The target is a bacterial response regulator with CheY-like receiver, AAA-type ATPase, and DNA-binding domains.

Target sequence, which may cover only one domain: MTNDGESSSRIKLLLVDDEEAYVRILAKRLTRRNFEVTTAFSGVAGIQAARKEDFDVAVLDLKMEDVDGIEVLKVFKRMAPDMEVIMLTGHGSEQAAREGIQFGAFDYLTKPCELEDLIMKINEASGKHRQSSE

Starting nanobody (VHH), numbered sequentially along the chain: EVQLVESGGGLVQAGGSLRLSCAASGFTLSGYIPTWYRQAPGKEREWVAAIFTRGATLYADSVKGRFTISRDNSKNTVYLQMNSLKPEDTAVYYCNVFTGGAYPVLKEYWGQGTQVTVSS

All structures and changes in binding described here are computational predictions rather than measurements.

The first variant, R54Y in the binder's CDR2, scores below the starting design, which serves as the initial baseline. R54 forms a hydrogen bond to the backbone of target M64, whereas the tyrosine variant cannot be placed reliably on the target. A long, flexible hydrogen-bond donor may suit this target loop better than a ring.

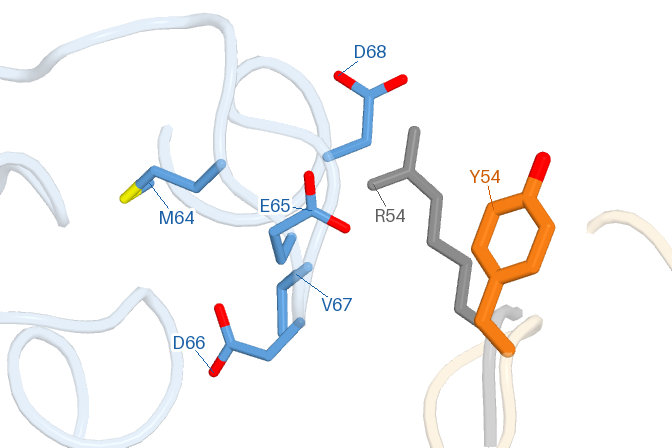
R54Y is overlaid on the earlier pose near target M64 and E65 to D68, with the old side chain gray, the new one orange and target residues blue. In every panel, a dashed line is a polar contact in that particular model; the description keeps to bonds found in a majority of the models.

Combining A56F in CDR2 with G101L in CDR3 gives a predicted loss. Binder A56 only grazes target V44, D66 and V67, as G101 does target Q102 and F103. The larger side chains might crowd these sites, but the variant has no dependable pose, and neither replacement can be blamed alone.

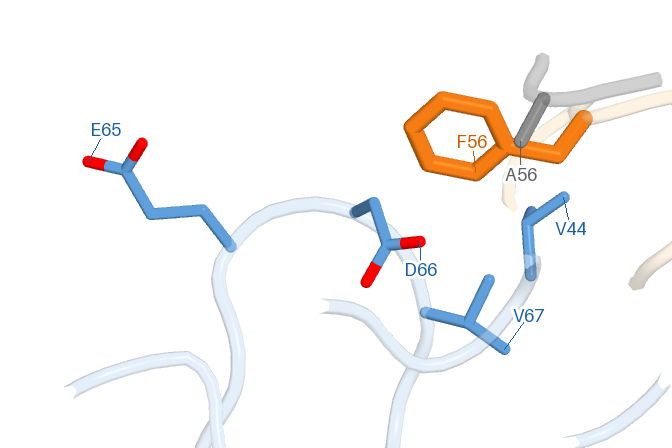
A56F is shown with target V44, E65, D66 and V67.

With F52W in CDR2 and Y103L in CDR3, predicted affinity decreases. Binder F52 rests on the hydrophobic target residues I47 and V67. Binder Y103 lies against target K77, F103 and G104 and shares a backbone hydrogen bond with Q102. Either patch could be disturbed, although the new arrangement is too uncertain to show which.

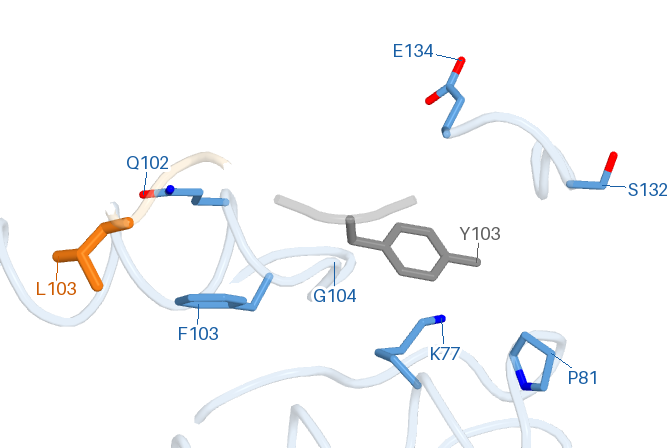
Y103L is overlaid on the earlier pose beside target residues including K77, Q102, F103 and G104.

F52H with Y103P, at the same positions, scores below the baseline. Histidine is more polar than phenylalanine, and proline constrains the loop and lacks a backbone NH. Both are plausible costs, but no trustworthy complex is available to distinguish them.

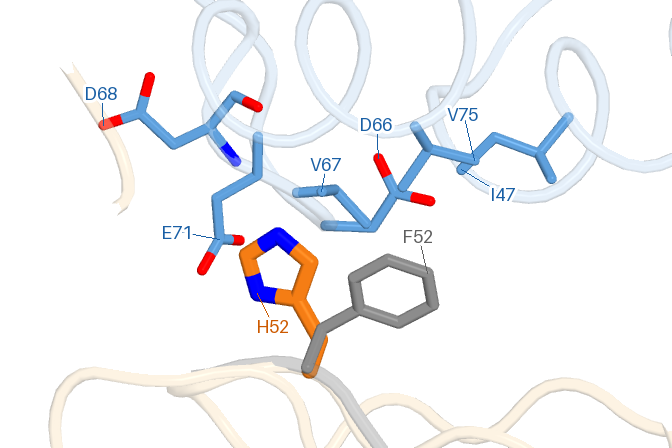
F52H is overlaid on the earlier pose among target I47, D66, V67, D68, E71 and V75.

Pairing A56Y in CDR2 with A102T in CDR3 produces a predicted loss. Both alanines are peripheral, A56 near target V44, D66 and V67, and A102 near target Q102. The variant's placement is unresolved, and these faint contacts do not explain the result.

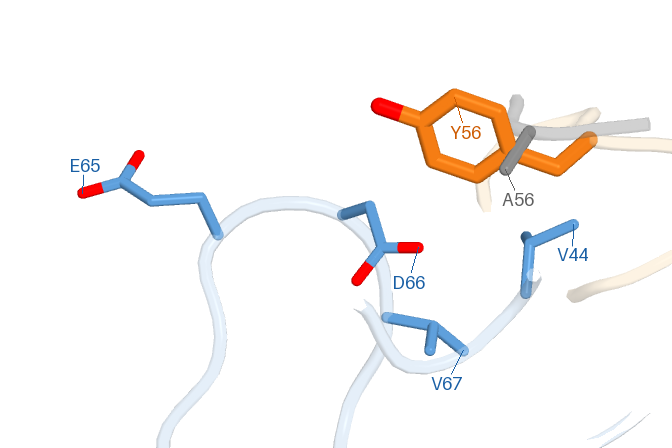
A56Y appears beside target V44, E65, D66 and V67.

G101A in CDR3 brings a predicted gain and becomes the baseline. The glycine brushes target Q102 and F103, and the alanine brushes only F103, so direct contacts offer no explanation. The added methyl group may instead restrict the loop's conformations.

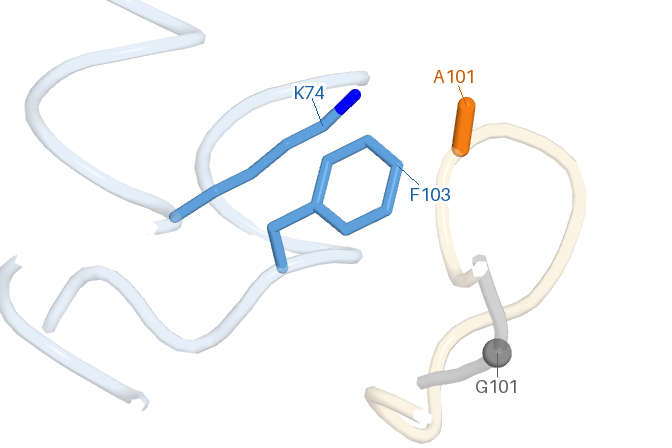
G101A is shown near target K74 and F103, with the old binder overlaid on the new pose.

With Y103S in CDR3, predicted affinity increases sharply, and the replacement is carried forward. In the G101A background, the tyrosine makes only marginal contact with target F103, and the serine is similarly marginal to target K74 and F103. The larger changes occur elsewhere: the backbones of binder T99 and G100 gain hydrogen bonds to target K74, and binder A101 settles against target D68, while binder F52 loses its packing against target E71. Removing the ring probably allows the neighbouring stretch of CDR3 to seat more closely.

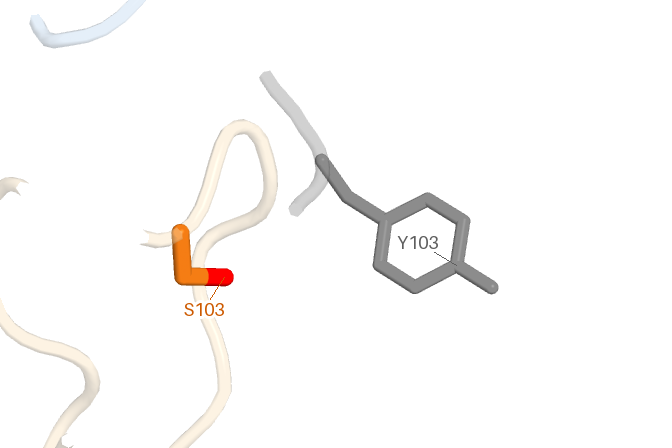
Y103S is shown with the old binder overlaid on the new pose and no target residue near enough to draw.

The reversion A101G scores below this baseline. Binder A101 now fits against target D68, I70 and E71, with a backbone hydrogen bond to E71. Glycine keeps that bond and adds one to target K74 but gives up the packing, and binder L106 no longer rests on K74. The methyl group appears to be worth more than the extra bond.

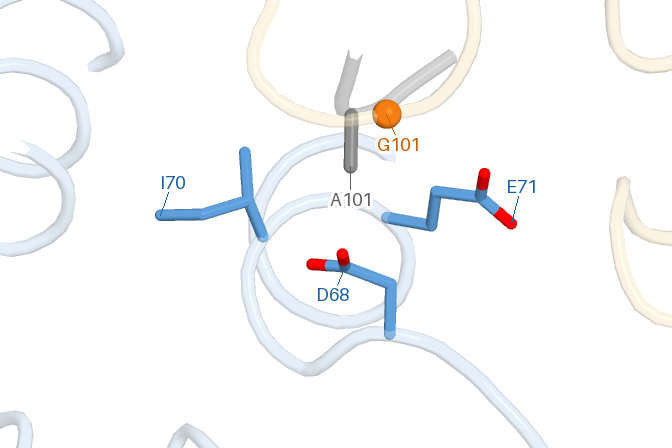
A101G is shown with target D68, I70 and E71.

T53K in CDR2 causes a large predicted loss. The threonine sits against target E71 and hydrogen-bonds to it through both backbone and side chain, whereas lysine hardly contacts it. Although lysine offers a complementary charge, the site seems to depend on the close fit of a short hydroxyl-bearing residue.

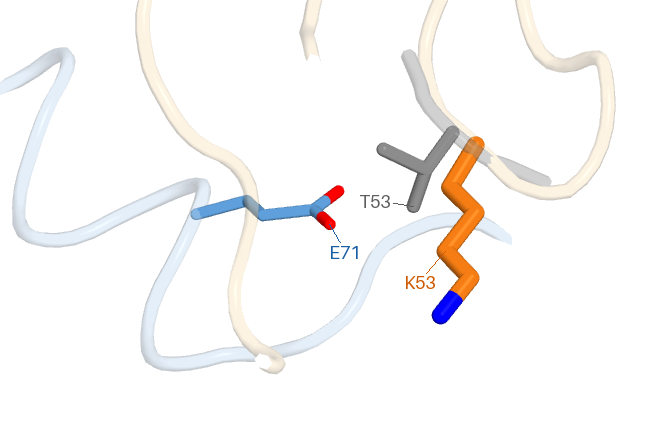
T53K appears beside target E71.

Predicted affinity decreases steeply with T99D in CDR3. The backbone at this position still bonds to target K74, but the surrounding contacts shift. Binder G100 loses its bond to K74 as A101 acquires one, binder A102 meets target E99, and A101 loses its packing against target D68 and I70. An acidic residue near a lysine might look attractive, yet here it apparently displaces the loop from a better arrangement.

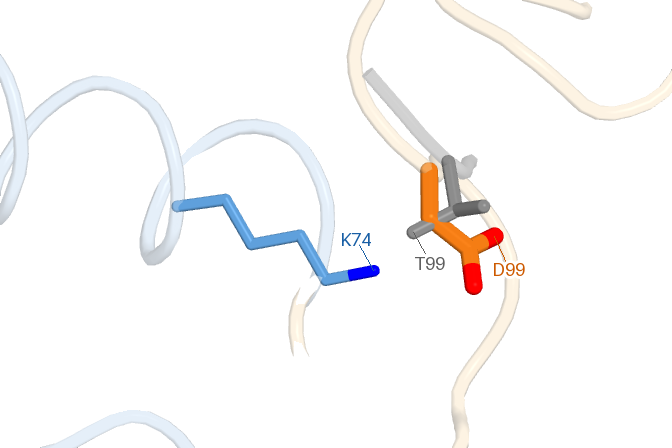
T99D is shown with target K74.

The CDR3 variant A101I scores far below the baseline. Alanine's contacts with target D68, I70 and E71 give way to a glancing contact with target K74, and binder L106 also stops packing against K74. Together with the glycine result, this suggests room for a methyl group but not for a bulky, branched side chain.

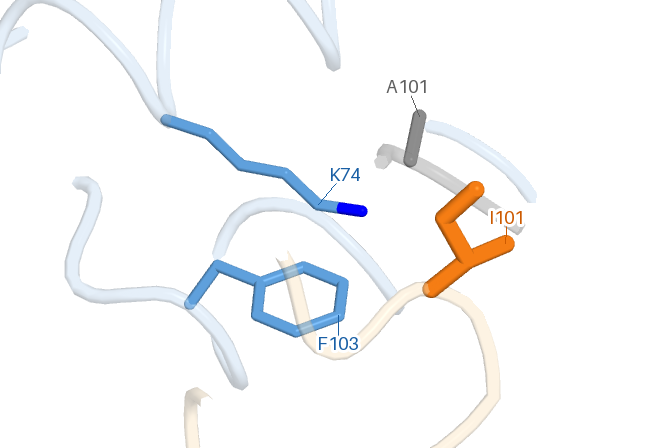
A101I is shown near target K74 and F103, with the old binder overlaid on the new pose.

At the base of CDR3, N96Y gives a large predicted loss. Tyrosine lies against target R78, which asparagine scarcely reaches in this baseline, but the packing of binder L106 against target K74 disappears. The ring may gain its own contact at the expense of the loop's overall fit.

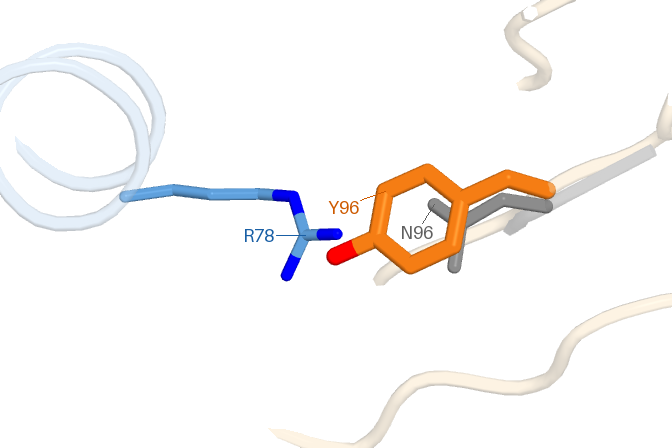
N96Y appears beside target R78.

P34A in CDR1 together with L106E in CDR3 scores above the baseline, and both are retained. Neither residue at binder position 34 contacts the target consistently. L106 lies against target K74 and F103, while E106 keeps only the F103 contact, so the contacts do not account for the gain. Glutamate may suit the nearby positive charge of target K74 and R78, or removing proline may relax CDR1, but the two effects cannot be separated.

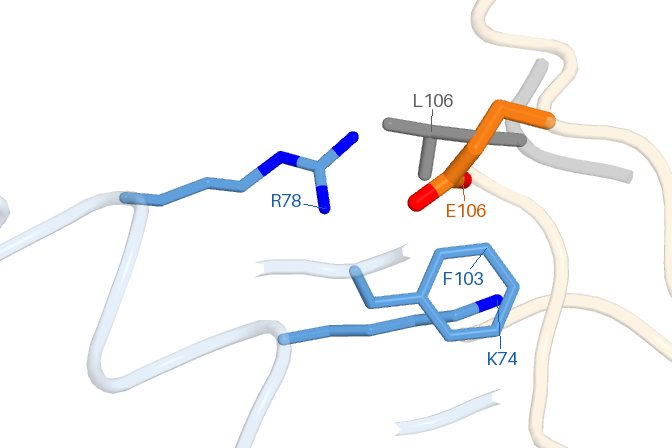
L106E is shown with target K74, R78 and F103.

When F52K in CDR2 accompanies F98L in CDR3, predicted affinity decreases greatly. In the baseline, binder F52 covers target I47, V67 and V75, and binder F98 leans on target R78. The variant yields no credible binding geometry. Placing a charge on a hydrophobic patch is a likely penalty, though losing the ring beside R78 may also contribute.

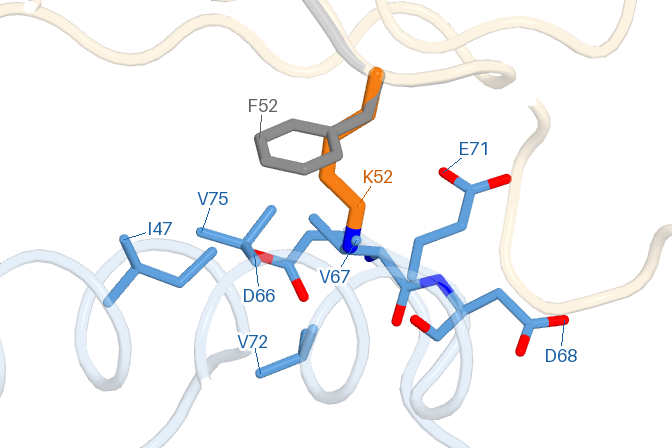
F52K is overlaid on the earlier pose among target residues including I47, V67, E71 and V75.

Y59T in CDR2 leaves predicted affinity essentially unchanged and is not adopted. Tyrosine only skims target Q48, and threonine makes no persistent contact, consistent with a position at the margin of the interface.

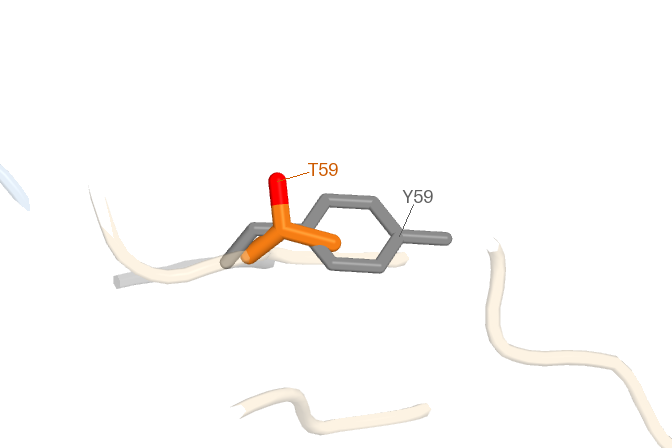
Y59T is shown with no target residue near enough to draw.

A large predicted loss follows F98G in CDR3. Glycine abandons the contact with target R78, and binder A101 loses both its packing and its backbone hydrogen bond with target E71, although binder F52 gains contact with E71. The F98 ring therefore seems both to engage the arginine and to support the rest of the loop.

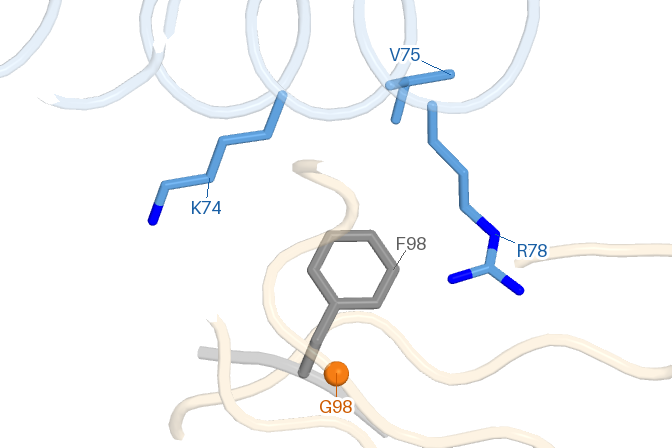
F98G appears with target K74, V75 and R78.

The best design overall carries P34A, G101A, Y103S and L106E. It scores far above the starting nanobody, and its interface is predicted with confidence.

Final sequence: EVQLVESGGGLVQAGGSLRLSCAASGFTLSGYIATWYRQAPGKEREWVAAIFTRGATLYADSVKGRFTISRDNSKNTVYLQMNSLKPEDTAVYYCNVFTGAASPVEKEYWGQGTQVTVSS

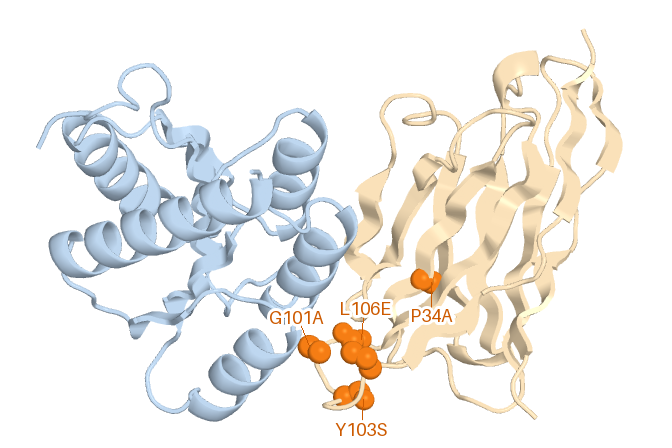
The final complex is shown with the target pale blue, the binder pale orange and the side chains that differ from the start as orange spheres.

Against this target, the predictions favor a CDR2 that combines hydrophobic packing with well-placed polar groups. Binder F52 covers target I47, V67 and V75, the short T53 hydrogen-bonds to target E71, and R54 reaches the backbone of target M64 while forming a salt bridge with D68. Binder I33, W47 and L58 add packing against target E71, R51 and I47/Q48 respectively, although these positions are untested.

In CDR3, the predictions favor an aromatic F98 against target R78, which also forms a salt bridge with binder E108, and a loop whose T99 and G100 backbones can bond to target K74. Small side chains appear to support this fit, with alanine at binder position 101 against target D68, I70 and E71, and serine preferred to tyrosine at position 103. Binder E106, beside target F103, is supported only in combination with A34. The replacements to avoid are those expected to upset this arrangement: tyrosine at binder position 54 or 96, lysine at 53, aspartate at 99, glycine at 98, and either glycine or a bulky residue at 101.